Designing a minibinder against FlbD

How can a small protein grip a surface where greasy side chains lie among charged and polar ones? This site on the bacterial flagellar protein FlbD posed that problem: valines and isoleucines shared helices and strands with glutamates, histidines, a lysine and a glutamine.

Target sequence: MIALTRLNGTKYYLNADLIVTVEGTPDTVISLTNGTKFVVKDRPEEVVHLIIEYQKLVHNTAKELVRGE

Starting binder, 77 residues: RRRRRSGLSRRFLRTNIRLARLIIRLAGGKADDDDDDDDDDDDVDDRFDKYLEKAEKVVEKSDSKTAKEGYEYLSSL

All structures and effects below were computed, with each outcome resting on a model's assessment of the interface and none on measurement. Replacements were always in the binder, and the residues they touched belong to the target. Each step modified the current lead and was compared with it.

Step 1. For binding to the target, K54R/D63K/T66V was predicted to be neutral. In the binder's third helix, Val66 kept threonine's contacts with the target's Val48 and His49 but lost Glu45. Binder positions 54 and 63 made no steady contact before or after. The starting design stayed.

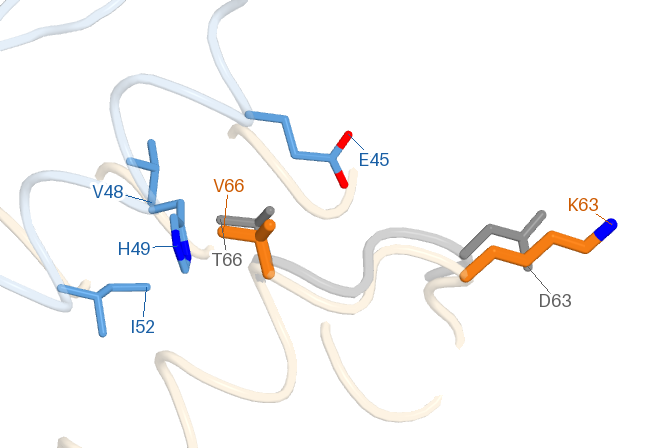
T66V and D63K, with target Glu45, Val48, His49 and Ile52; old side chains are gray, new ones orange and target residues blue. Only one of the repeated predictions is pictured each time, with dashes for its possible hydrogen bonds; some don't hold up in repeat predictions, and the text doesn't count them.

Step 2. R1S/T15A/D34S probably improved binding, according to the model. In the first helix, Thr15 had grazed the target's Gln55, whereas the smaller, helix-friendly Ala15 settled against Asp17. That may have helped, though the two loop replacements, away from the interface, could also have contributed. All three were carried forward.

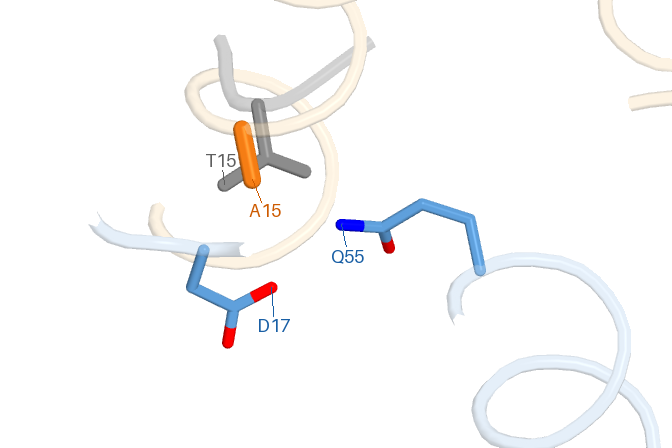
T15A, with target Asp17 and Gln55.

Step 3. The binder bearing D35E/D45V/T66V performed like the current lead in the prediction. Val66, lacking a hydroxyl, gave up threonine's hydrogen bond and packing with the target's Glu45 but still met Val48 and His49, suggesting the bond was dispensable. The other replacements had no steady partners, and none was kept.

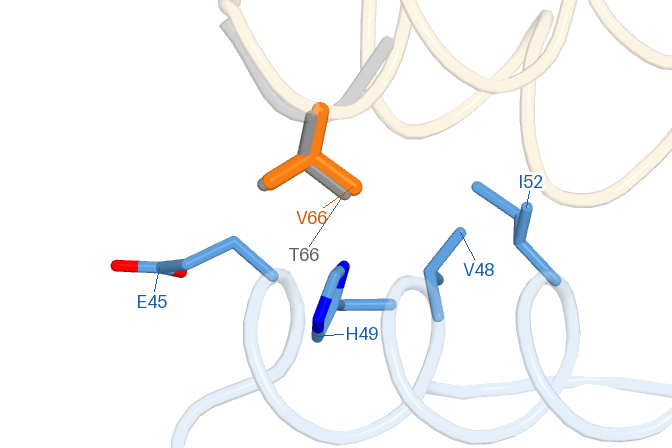
T66V, with target Glu45, Val48 and His49.

Step 4. For predicted binding, F12Y/R25Y/L26S was strongly detrimental. Tyr12 still lay against the target's Val58 and His59 and added a hydrogen bond to the Gln55 backbone. However, Tyr25 lost arginine's salt bridge to Glu23, and little Ser26 only brushed Val48, where leucine had covered both Val48 and Glu45. Those losses plausibly outweighed the new bond.

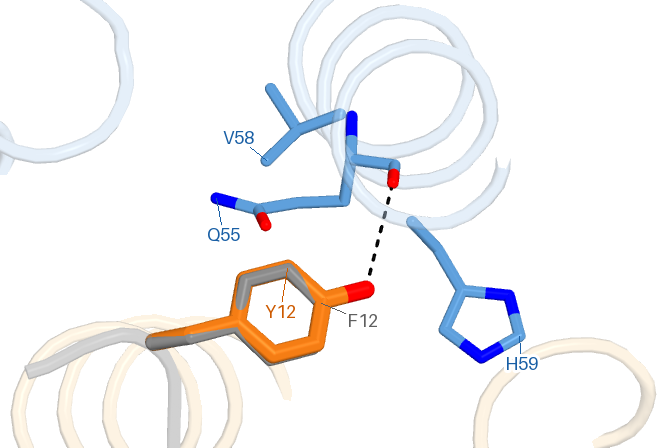
F12Y, with target Gln55, Val58 and His59.

Step 5. N16L/R18V/T66W probably impaired binding severely, the model indicated. Leu16 could not reproduce asparagine's hydrogen bond to the target's Gln55, and Val18 touched Val20 where arginine had reached Thr33. Bulky Trp66 lost Val48 and the hydrogen bond to Glu45. Any of these could have been responsible.

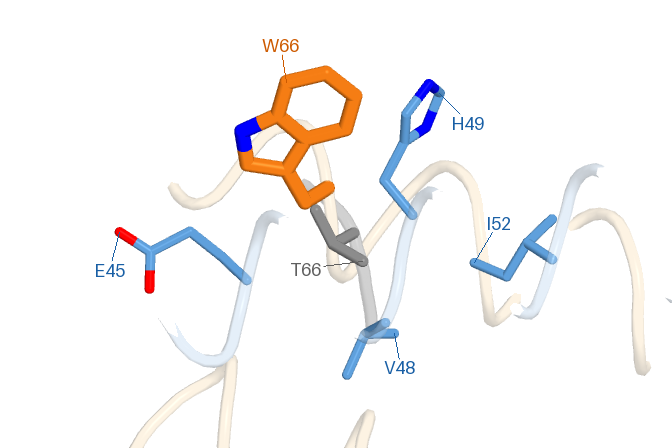
T66W, with target Glu45, Val48, His49 and Ile52.

Step 6. The binder bearing L22I/Y73F outperformed the current lead in the model and replaced it. The binder's Leu22 had rested on the target's Thr21; Ile22 instead met Ile19, Val20, Val22 and Val48, a nonpolar cluster well suited to its branched hydrocarbon. In the third helix, Phe73 surrendered tyrosine's bond to the Gln55 backbone, kept Gln55 and Lys56 as neighbors and added His59. Although the binder's Thr66 stopped packing against Glu45, broader packing from either replacement may explain the gain.

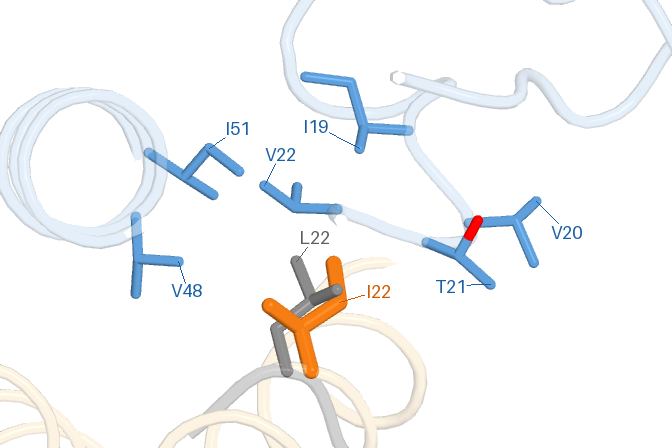
L22I, with target Ile19, Val20, Thr21, Val22 and Val48.

Step 7. For binding to the target, R18M/F73L was computed to be highly detrimental. Met18 retained the target's Val20 and Thr33 but lost arginine's hydrogen bond to the Asp17 backbone. Leu73, smaller than phenylalanine, no longer reached His59. The binder's Asn16 also let go of Gln55, and Thr66 regaining Glu45 evidently did not compensate.

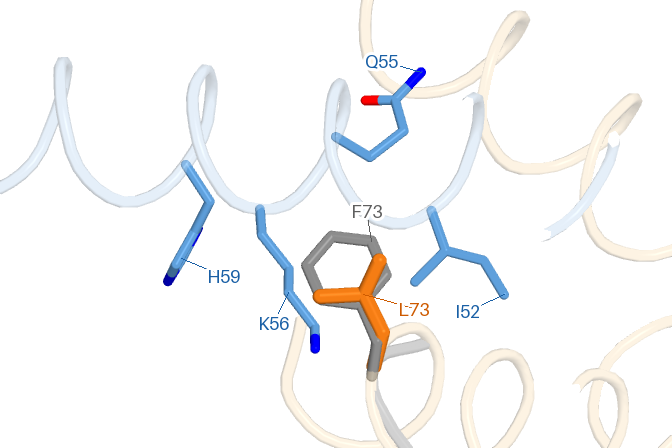
F73L, with target Gln55, Lys56 and His59.

Step 8. R18I/S64R/F73Q/L77H probably impaired binding badly, as modelled. It removed the arginine bonded to the target's Asp17 backbone, made both nonpolar neighbors of His59 polar, and enlarged a loop serine beside Glu45. The model could not place this binder reliably, so the cause remained uncertain.

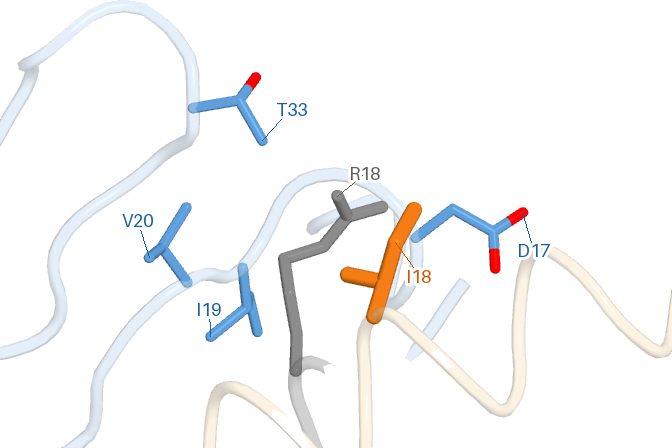
R18I, with target Asp17, Val20 and Thr33.

Step 9. The binder bearing L19F/L26I/G70Q/L77F fell far below the current lead in the prediction. The three leucines had covered the target's Ile51 and Ile52, Glu45 and Val48, and His59, respectively, while Gly70 just touched Ile52. Larger side chains at binder positions 19 and 70 may have crowded Ile52, but no trustworthy complex emerged to show it.

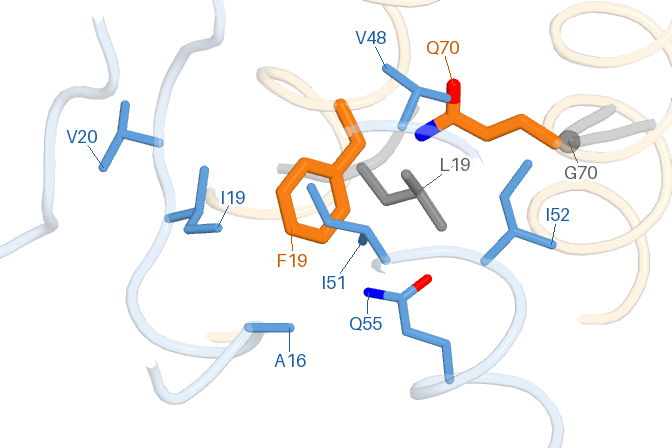
L19F and G70Q, with target Val48, Ile51, Ile52 and Gln55.

Step 10. For modelled binding, R11A/E56K/D63K was neutral. None of these binder positions held a steady contact before or after, which may be why even two charge reversals passed unnoticed. The current lead stood.

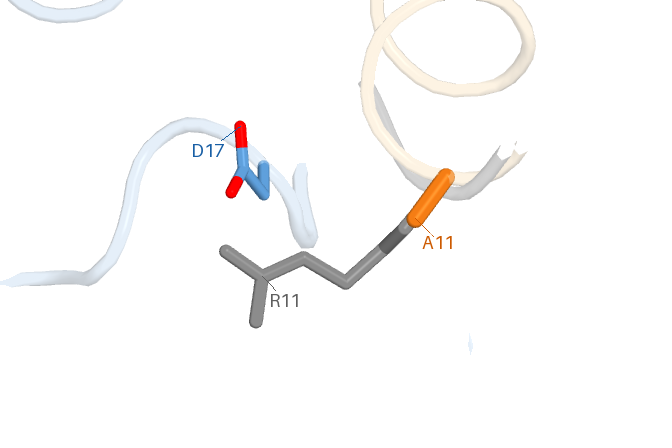
R11A, with target Asp17.

Step 11. A15G/L26E/E69K probably impaired binding, by the model's estimate. Glu26 abandoned the target's Val48 and brought a negative charge beside Glu45, a likely repulsion. Gly15 lost Asp17, and Lys69 lost glutamate's light touch on His49 and Ile52. Elsewhere, the binder's Asn16 released Gln55, and its Ile22 lost the target's Val22.

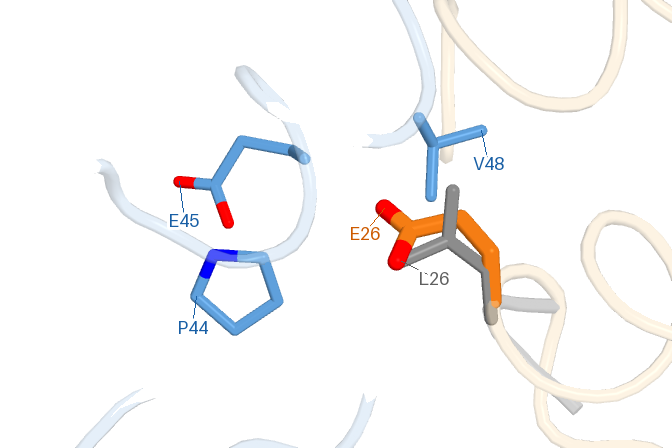
L26E, with target Pro44, Glu45 and Val48.

Step 12. The binder bearing R18S/E69I/L77N was predicted to underperform the current lead by a wide margin. Short Ser18 only skimmed the target's Ile19, forfeiting Asp17, Val20 and Thr33. Ile69 made glancing contacts, and Asn77 still met His59. The binder's Ala15 and Asn16 also lost their partners, suggesting that the first helix had loosened.

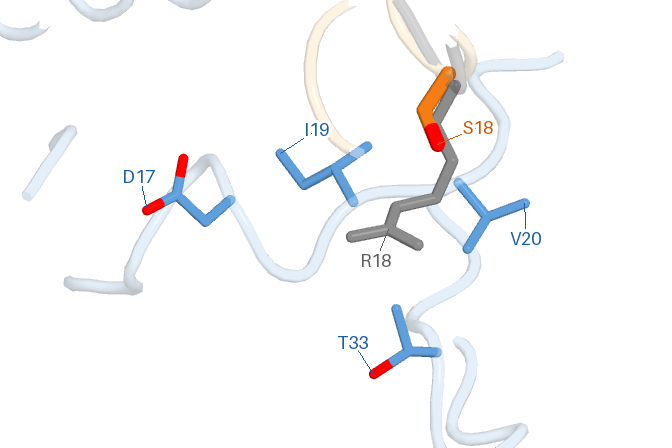
R18S, with target Asp17, Ile19, Val20 and Thr33.

Step 13. For binding to the target, D43E/K50R/E56K was predicted to be beneficial, and all three replacements joined the current lead. They sat in the binder's second helix, with no steady target partner before or after, so contacts did not explain the gain.

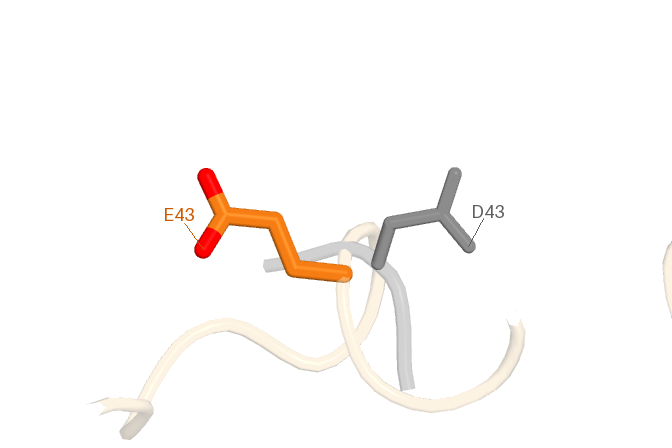
D43E, with no target residue near enough to draw.

Step 14. F12Q/N16Y/I23M probably impaired binding greatly, going by the model. Polar Gln12 lost the phenylalanine ring's hold on the target's Val58 and His59, while Tyr16 leaned on Gln55 without hydrogen bonding to it. Both losses were plausible causes. Met23 grazed Val48 as isoleucine had, and the binder's Leu26 picked up Pro44.

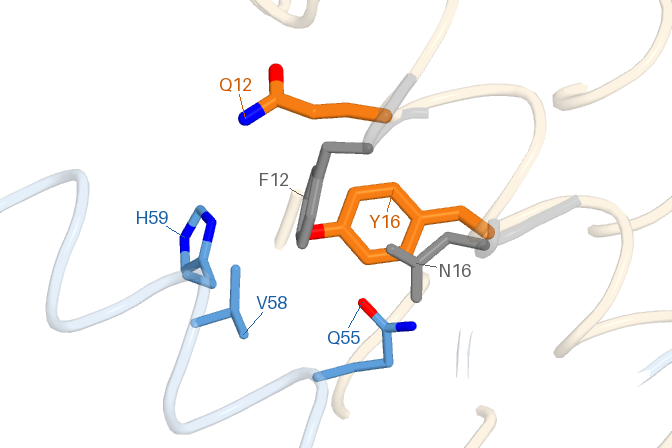
F12Q and N16Y, with target Gln55, Val58 and His59.

Step 15. The binder bearing L19Q/L26Y/L77D trailed the current lead by a long way in the computation. It put a polar amide where leucine had covered the target's Ile51, Ile52 and Gln55, a large ring in place of the leucine on Val48, and an acid at the His59 contact. Disrupted nonpolar packing was a reasonable guess, but the binder's position was unresolved.

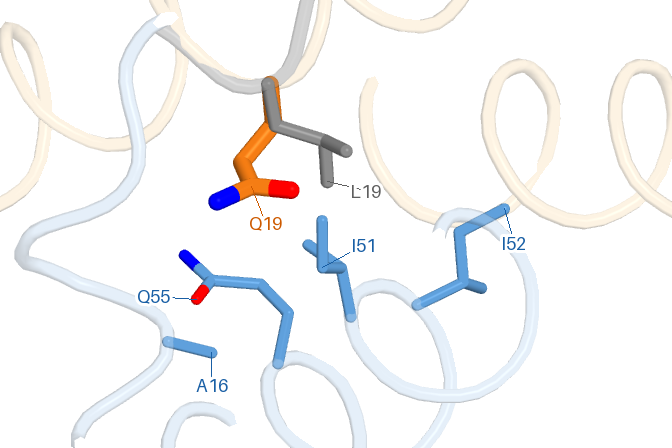
L19Q, with target Ile51, Ile52 and Gln55.

Step 16. For predicted binding, G7S/R50K/F73Y was detrimental. Restoring Tyr73 recovered the bond to the target's Gln55 backbone, but contact with His59 disappeared, as did the bond from the binder's Asn16 to Gln55. Ser7 brushed the target's Val66, and Lys50 had no steady partner. Together with step 6, this suggested that phenylalanine suited position 73 better, though neither step isolated it.

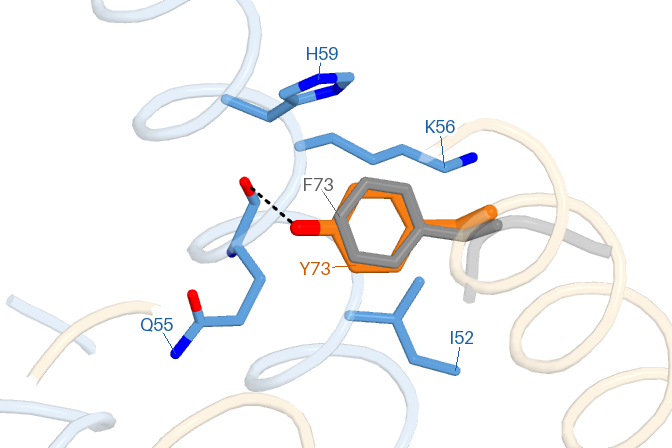
F73Y, with target Gln55, Lys56 and His59.

Step 17. N16A/F73W probably impaired binding in the model. Trp73 kept phenylalanine's partners, the target's Gln55, Lys56 and His59, and the binder's Leu26 gained Pro44. Ala16, however, lost the hydrogen bond and most contact with Gln55. That was the clearest loss, although tryptophan's bulk could also have mattered.

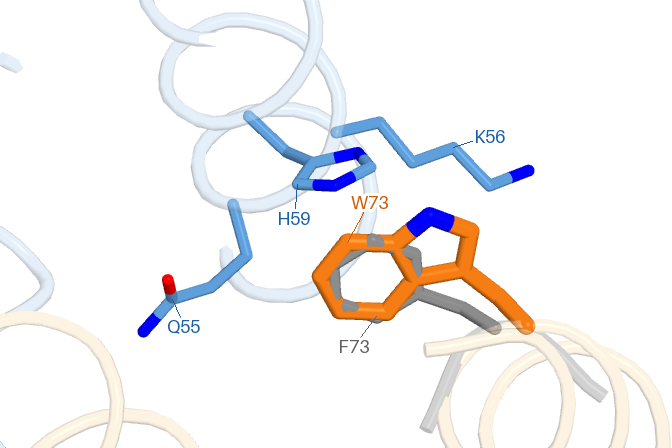
F73W, with target Gln55, Lys56 and His59.

Step 18. The binder bearing R18K/L19E/E69A/F73M greatly underperformed the current lead in the prediction. Glu19 replaced the leucine on the target's Ile51 and Ile52, where burying a charge would be costly. Ala69 removed the acid paired with Lys56, while binder positions 18 and 73 lost their guanidinium group and aromatic ring. With no dependable bound structure, blame could not be assigned.

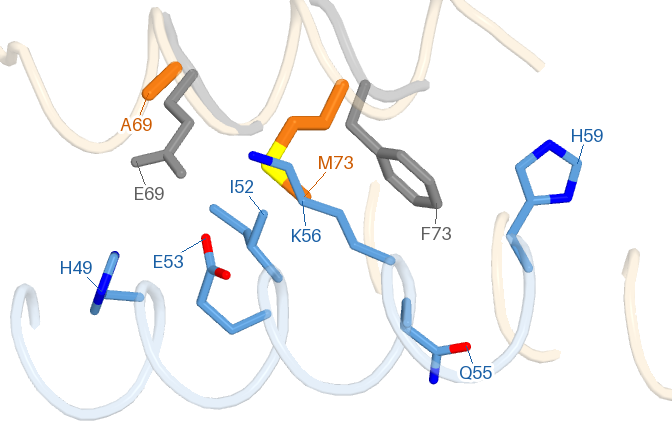
F73M and E69A, laid onto the earlier design's pose, with target His49, Glu53, Gln55, Lys56 and His59.

Step 19. For binding to the target, D38N/Y51N/D63K/K65P was computed to be beneficial, and it became the current lead. None of these binder positions touched the target steadily, before or after, leaving the gain unexplained by contacts. Pro65 might have helped define the start of the third helix, but that was conjecture.

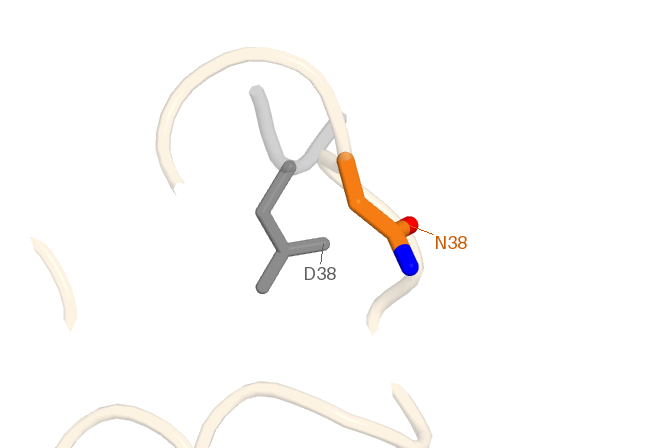
D38N, with no target residue near enough to draw.

The best design combined the replacements from steps 2, 6, 13 and 19. Its predicted binding was far better than the starting design's, and the model was confident of its interface.

Final binder: SRRRRSGLSRRFLRANIRLARIIIRLAGGKADDSDDDNDDDDEVDDRFDRNLEKAKKVVEKSKSPTAKEGYEFLSSL

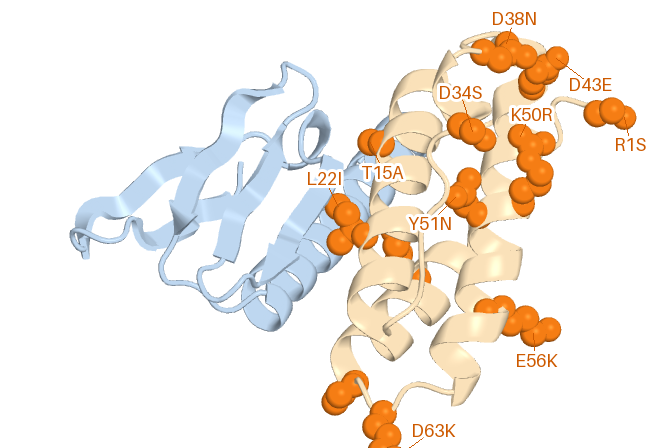
The final complex, with the target pale blue, the binder pale orange and side chains that differ from the start as orange spheres.

What did this target want? Most replacements came in groups, so individual preferences remain inferences. The predictions favored an aliphatic core from the binder's first helix: Leu19 on the target's Ile51 and Ile52, Ile22 among the target's Ile19, Val20, Val22 and Val48, and Leu26 on Val48 and Glu45. They also favored the binder's Phe12, Phe73 and Leu77 around the target's His59, and a compact threonine or valine at binder position 66 against Val48 and His49.

Around that core, the predictions favored the binder's small Ala15 against Asp17, Arg18 bonding to the Asp17 backbone, and Asn16 bonding to Gln55; every variant seen to lose that last bond fared worse. The binder's Glu69 paired with the target's His49 and Lys56, despite lying near Glu53. The changes to avoid, by these predictions, were polar or charged groups in place of the core leucines, an acid beside the target's Glu45, extra bulk near its Val48 and Ile52, and hydrogen bonds gained at the expense of packing.